# Substitutions in a minibinder against a cytoplasmic protein

The target, a cytoplasmic protein or one domain of it: MAGYIALLRGINVGKKNRIKMVDLKQLFVNMGFGEVQTYIQSGNVLFKSNEDEEPLRKKIELGFETAFGIEVSVVLRTAEELEWIIQDCPYTKEVVAEADLSSEGESLYVVLLIHAPSQEKIELLDTYTTESDEYRIEGRNVYLLFRHGIRNSRLADNLAKLGVPATVRNWKTINKLGMLAKDI

The starting 69-residue minibinder: DKEEILKKYGLDELANGTDFKDSDDPDEWVKTISVFKRKEGYYVVDFFNEKGDELFVYFITPEGEIFQI

Predicted complex (target, then binder):
């Protein structure tokens, strides 16, 4: 049994088709997953499974659409992978704290992709970096640092140009999920 | 204005937390919402817990499309 985190993209964003966390939890329980726990209404689900990542992701996406009648993109990470994401962060606490002083909201985010982007797509994304908005890619994870917040960031606006299905979470959410994943 | 935007997209409802919580941990509950108007009619909507931690952020295009990055 491996610990997994499912990160759902863009649920509960609109007024219609809102999904209660109790119903999302029940869906994962009905799929046969152990230790199911949700975290915040943006759709983070911790659970246990013996299945491999790709068939598991497709099972969850299909089950979600069957149950709720809407499509969803799902990114999966194991608890171990999430620990690596946290430990291998290329930005120091001091750099992040300094960026936080000049930002409303968070300054550090992680893009979690289903696979690593091509070099061509990385080079395209690089054209949107500035002295205040930067990124570092580590396999299929992209660390984003916004020294003046995300609100006016051209880099943030163009993350889809990586061309790979992904979710984005702020650093506090990533760390909280890491802590919760240790308990499952 | 802020209240009009939040009501139009049903985002004010997210500050109650009761329909969406799976735990009694208040750190998961939306307590305040900030609306920032960009040029060209975009809005950026940040959602915070009581401690002021950002939980998530939504974008609203001038065409009325709402999404999370």
């Amino acid at each position: 049994m491996a610990g997994y985190i499912a990160l759902l993209r863009g649920i509960n964003v609109g007024k219609k088709n809102r999904i209660k966390m109790v119903d999302l939890k029940q869906l994962f329980v009905n799929m046969g997953f152990g230790e199911v726990q949700t975290y915040i209404q943006s759709g983070n689900v911790l659970f246990k499974s013996n299945e491999d990542e790709e068939p598991l992701r497709k099972k969850i996406e299909l089950g979600f659409e069957t149950a709720f009648g809407i499509e969803v993109s799902v990114v999966l990470r194991t608890a171990e992978e999430l620990e690596w994401i946290i430990q291998d962060c290329p930005y120091t606490k001091e750099v992040v704290a300094e960026a936080d002083l000049s930002s409303e909201g968070e300054s550090l985010y992680v893009v979690l992709l289903i696979h690593a982007p091509s070099q061509e797509k990385i080079e395209l994304l690089d054209t949107y970096t500035t002295e205040s908005d930067e990124y570092r890619i580590e396999g299929r994870n992209v660390y984003l640092l916004f020294r003046h917040g995300i609100r006016n960031s051209r880099l943030a606006d163009n993350l889809a140009k990586l061309g790979v299905p992904a979710t984005v979470r702020n650093w506090k959410t990533i760390n909280k999920l890491g802590m919760l994943a240790k308990d499952i | 204005d802020k209240e009009e935007i939040l009501k139009k997209y049903g985002l004010d409802e997210l500050a109650n937390g009761t329909d969406f919580k799976d735990s009694d941990d208040p750190d998961e509950w939306v307590k305040t919402i900030s609306v920032f108007k960009r040029k060209e009619g975009y809005y950026v909507v940040d959602f915070f817990n009581e401690k002021g931690d950002e939980l998530f952020v939504y974008f609203i295009t001038p065409e009325g499309e709402i999404f999370q990055i």

The site consists largely of target loops. The binder's early helices and loops meet target R18 and Q41, while its strands face target V13 and R151, and binder E54 hydrogen-bonds to target Y109 and N170. All structures and outcomes here are computed, not measured, with each effect coming from a comparison of predicted interfaces. Each round modifies the reference, meaning the best design so far.

## Round 1: L14F/Q68S/I69L

L14F/Q68S/I69L tightens the binder's predicted hold and becomes the reference. In the second helix, L14 rests against target R18, whereas the larger F14 also reaches target N12 and Q41. The terminal residue shifts from target I150 to V168, and position 68 stays peripheral. The ring's broader packing may explain the gain, but no substitution is tested alone.

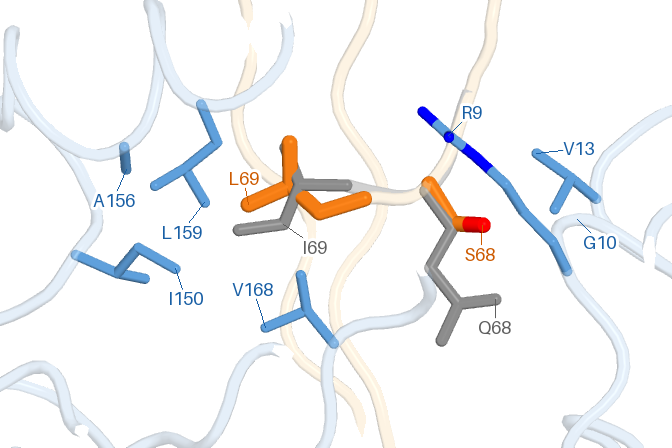
I69L and Q68S near target V13, I150 and V168, with old side chains gray, new ones orange and target residues blue. Throughout, dashed lines are the polar contacts of just the one model drawn; some don't hold up in repeat predictions, and the text doesn't count them.

## Round 2: E28D/R38N/Y58L

Shortening three binder side chains with E28D/R38N/Y58L weakens predicted binding. D28 loses a hydrogen bond to the backbone of target I40, and L58 loses one to that of target N12. On the first strand, N38 replaces a salt bridge to target D157 with a hydrogen bond. Reduced reach is a plausible common cause.

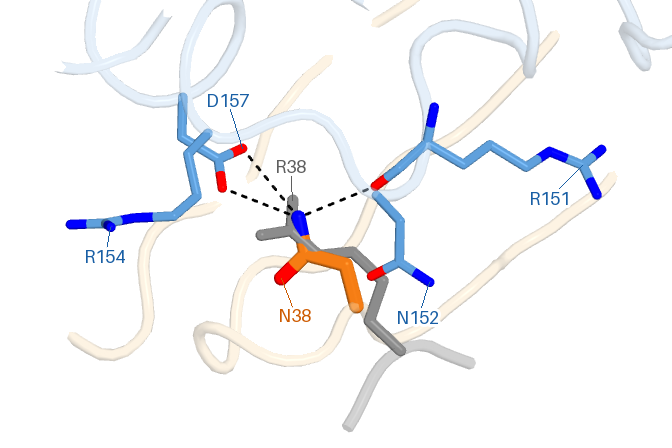
R38N beside target R151, N152 and D157.

## Round 3: G10W/F20S/E40D

The predicted effect of G10W/F20S/E40D on binding is negative. In a binder loop, F20 lies against target R18 and Q41, but the small serine only grazes Q41. W10 meets target G14 and gives up a backbone hydrogen bond to target R18, while D40 brings negative charge near target D157. Both lost packing and repulsion could contribute.

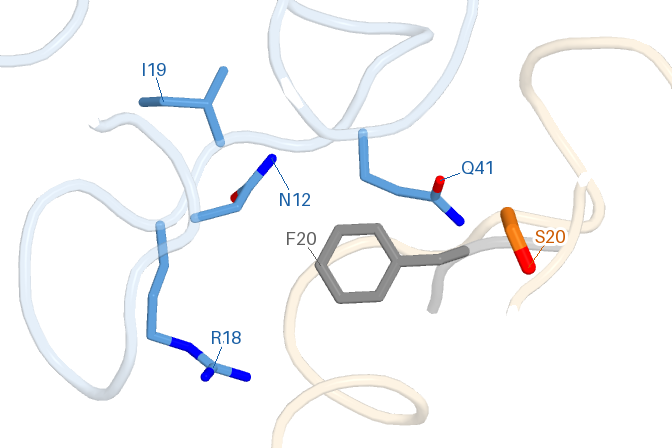
F20S beside target R18 and Q41.

## Round 4: Y9F/S34D/L69I

Variant Y9F/S34D/L69I has lower predicted affinity than the reference. D34 turns a hydrogen bond with target R151 into a salt bridge. However, position 9 loses its backbone hydrogen bond to target R18, and I69 returns from target V168 to I150. Whatever the new charge pair offers, it apparently falls short of the costs.

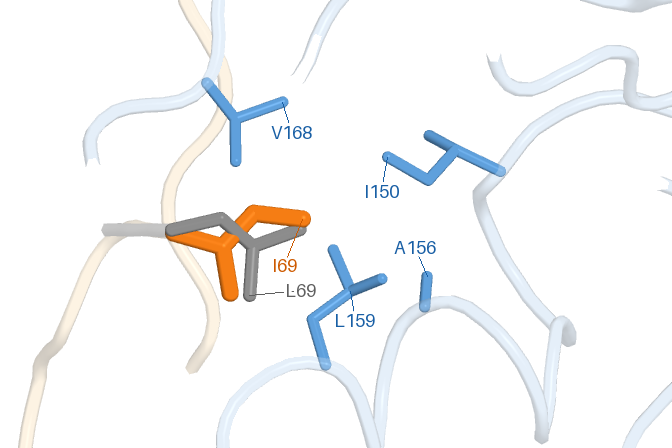
L69I near target I150 and V168.

## Round 5: D19E/D46E/E54Y

For D19E/D46E/E54Y, the computed verdict is a large loss. E46 keeps the salt bridge to target R151, and E19 settles against target K20. Loop residue Y54 still bonds to target Y109 but lacks glutamate's side-chain hydrogen bonds to target N170 and the E106 backbone. This suggests that a bulky phenol cannot serve all the partners of a compact carboxylate.

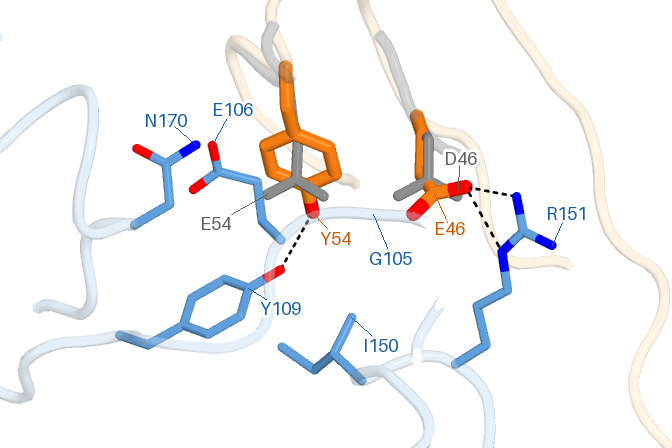
E54Y and D46E among target E106, Y109, R151 and N170.

## Round 6: R38N/E63K/L69I

The expected consequence of R38N/E63K/L69I is roughly preserved binding, so the reference stays. N38 loses the salt bridge to target D157 but keeps the hydrogen bond to the target R151 backbone, and binder K39 gains a backbone bond to target N152. K63 has no lasting target contact, and this time I69 stays on target V168. The salt bridge seems dispensable here.

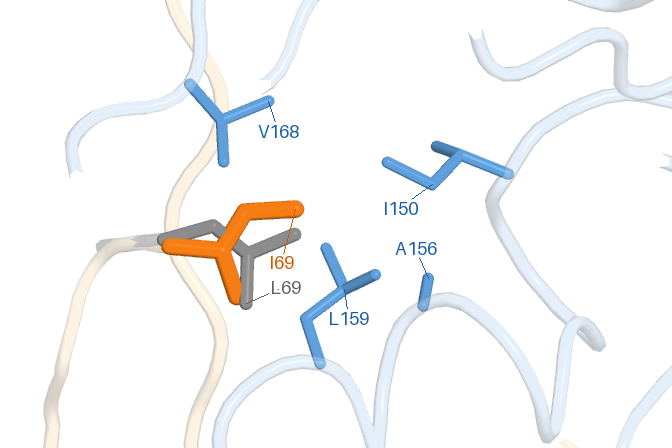
L69I with target I150, L159 and V168.

## Round 7: F14Q/D19Q/V44E

F14Q/D19Q/V44E leaves the modelled hold much looser. Q14 hydrogen-bonds to the backbone of target N12 but gives up the ring's packing, and Q19 loses a faint contact with target K20. On the second strand, E44 touches target R151 without forming a salt bridge. Losing an aromatic surface and taking an unpaired charge out of water could both be costly.

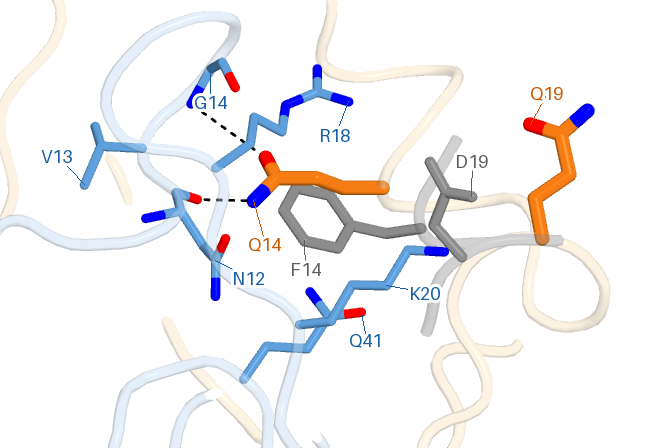
F14Q and D19Q near target N12, R18, K20 and Q41.

## Round 8: G17D/Y42K/D46Q

Altering three binder charges with G17D/Y42K/D46Q strengthens predicted binding, and this variant becomes the reference. On the second strand, D46 forms a salt bridge with target R151. Neutral Q46 instead lies along that arginine and hydrogen-bonds to both it and the target E104 backbone. An amide can donate as well as accept hydrogen bonds, which may suit this spot. D17 has no stable target contact and K42 only brushes target D157, though either could contribute.

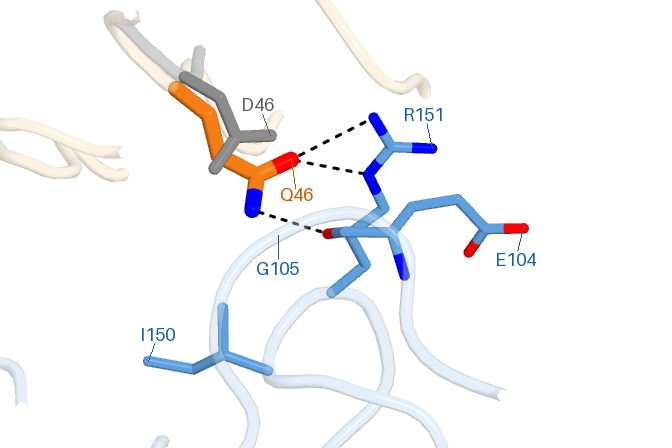
D46Q beside target E104 and R151.

## Round 9: N16T/E50K/I66P

The effect of N16T/E50K/I66P on modelled binding is negative. Positions 16 and 50 make no persistent target contact, and P66 touches target V13 as isoleucine does, so the local contacts explain little. Proline lacks a backbone NH and may disturb the fourth strand. Elsewhere, binder E28 loses its hydrogen bond to target I40.

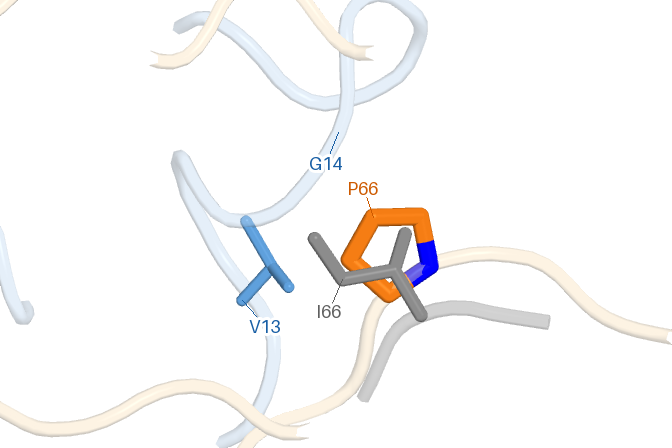
I66P beside target V13 and G14.

## Round 10: R38N/Q46H/Y58A

Variant R38N/Q46H/Y58A has far lower predicted affinity than the reference. H46 still touches target R151 but makes neither of glutamine's hydrogen bonds. A58 loses the bond to target N12, and N38 the salt bridge to target D157. Binder F14 and F20 also lose contacts with target Q41, so the cost may accumulate across the site.

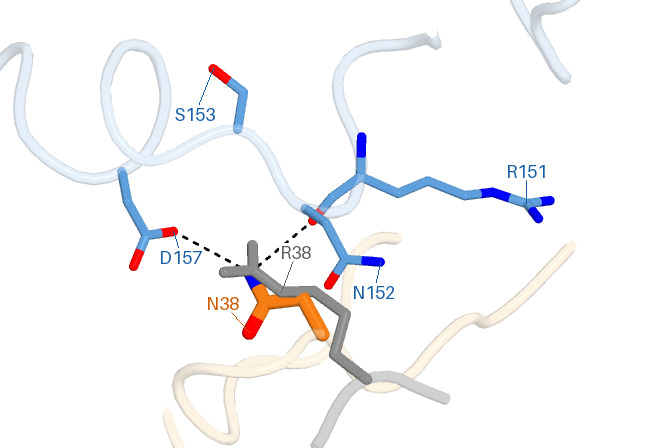
R38N with target R151, N152, S153 and D157.

## Round 11: F14L/R38N/Y58F

The computed verdict on F14L/R38N/Y58F is a large loss. L14 retains target R18 but no longer reaches target N12 or Q41. F58 lacks the hydroxyl that bonds to target N12, and N38 again gives up the salt bridge. Since round 6 tolerates R38N, suspicion falls more on the combined retreat from N12 and Q41.

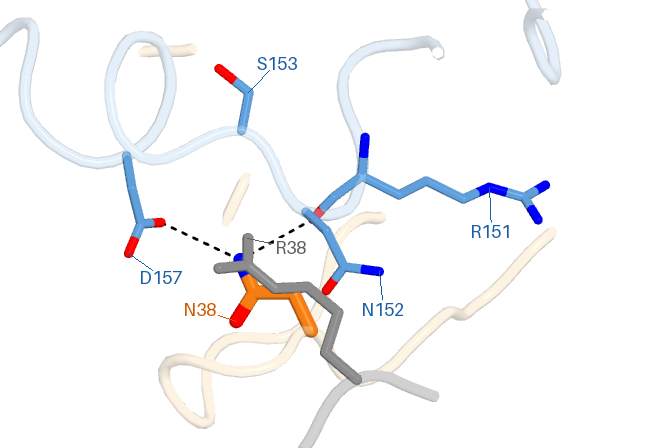
R38N near target R151, N152 and D157.

## Round 12: F36Y/R38M/E54L

The predicted consequence of F36Y/R38M/E54L is weakened binding. Y36 and M38 both stay against target R151 but leave target N152, and methionine cannot reproduce arginine's polar bonds. L54 keeps only its backbone hydrogen bond to target N170. Nonpolar side chains seem poorly matched to these polar patches.

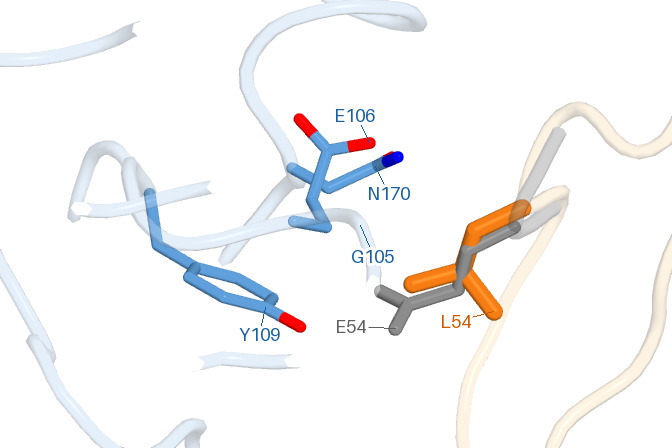
E54L beside target E106, Y109 and N170.

## Round 13: E13W/L55F/L69V

E13W/L55F/L69V leaves the predicted hold far looser than that of the reference. W13 exchanges a salt bridge with target R18 for packing against it and target N12, while binder Y9 and G10 lose their backbone bonds to that arginine. V69 moves from target V168 to I150, and position 55 remains marginal. Disruption around target R18 is a likely contributor.

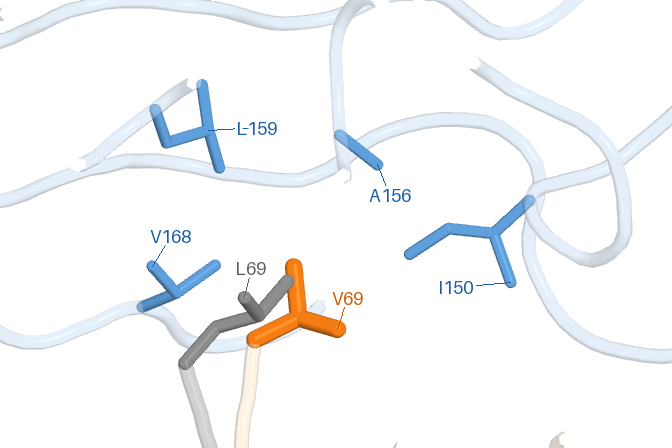
L69V near target I150 and V168.

## Round 14: Y9W/V44E/S68V

Introducing Y9W/V44E/S68V across a binder helix, strand and loop greatly weakens predicted binding. Each new residue finds partners: W9 meets target V13 and G14, E44 forms a salt bridge with target R151, and V68 nestles against target L159 and V168. Yet hydrogen bonds to target R18, V22 and I40 disappear, suggesting a shifted fit. Both variants carrying V44E fare much worse, with or without the salt bridge, although neither isolates it.

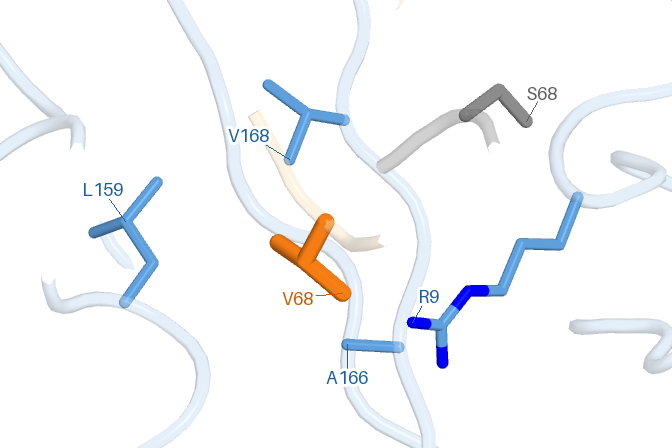
S68V near target L159 and V168, with the old binder laid onto the new pose.

## Round 15: Q46T/E50K/Y58I

The predicted effect of Q46T/E50K/Y58I is about neutral, and the reference stays. Neither T46 nor K50 holds a target contact, and I58 keeps target V13 while losing the bond to target N12. New contacts from binder S34 and F48 to target E104 may compensate. The hydrogen bonds of Q46 and Y58 therefore appear replaceable, which cautions against blaming earlier losses on them alone.

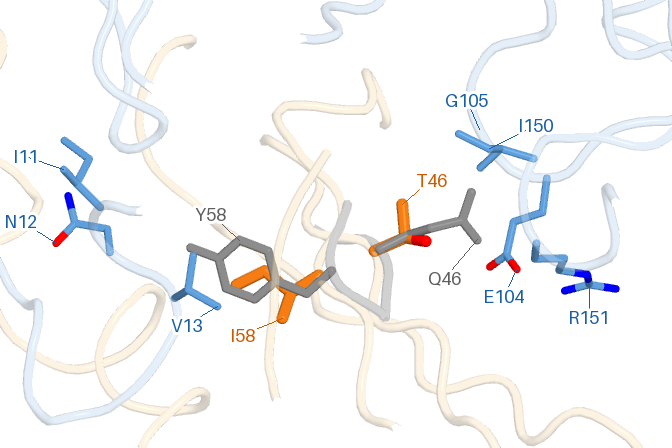
Y58I and Q46T among target N12, V13, E104 and R151.

## The final design

The best design comes from round 8 and carries L14F/G17D/Y42K/D46Q/Q68S/I69L. Its modelled interface is confident, and its predicted binding is far better than that of the start.

Its sequence: DKEEILKKYGLDEFANDTDFKDSDDPDEWVKTISVFKRKEGKYVVQFFNEKGDELFVYFITPEGEIFSL

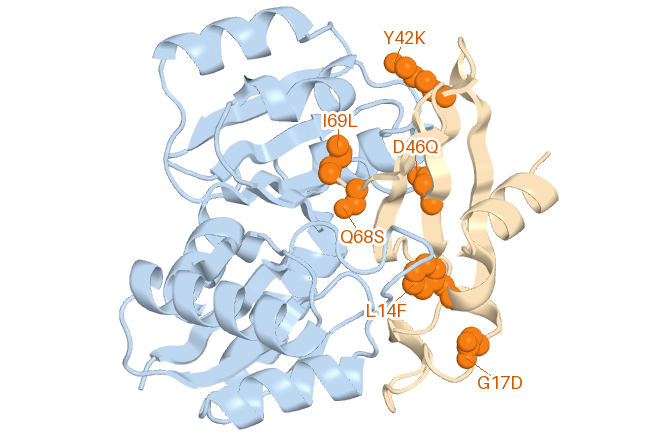
The final complex, with the target pale blue, the binder pale orange and side chains that differ from the start as orange spheres.

## What this target wants from a binder

Because substitutions always come in groups, these preferences are inferences. Around target N12, R18 and Q41, the predictions favor aromatic rings at binder positions 14 and 20, supported by acidic E13 and backbone bonds from Y9 and G10. They also favor glutamate at binder position 54, facing target Y109 and N170, and at 28, reaching the target I40 backbone.

Target R151 appears best served by packing and hydrogen bonds from binder S34, F36, R38, V44 and Q46, although asparagine at 38 and threonine at 46 can be tolerated. Hydrophobic side chains suit binder position 58 (tyrosine or isoleucine) against target V13, and 69 against target V168.

The predictions disfavor shrinking binder F14 or F20, replacing E54 with leucine or tyrosine, placing proline at 66, and adding acids at 34, 40 or 44. Above all, they favor preserving the contacts spread across the target's loops over trading them for a new salt bridge or a bulkier side chain.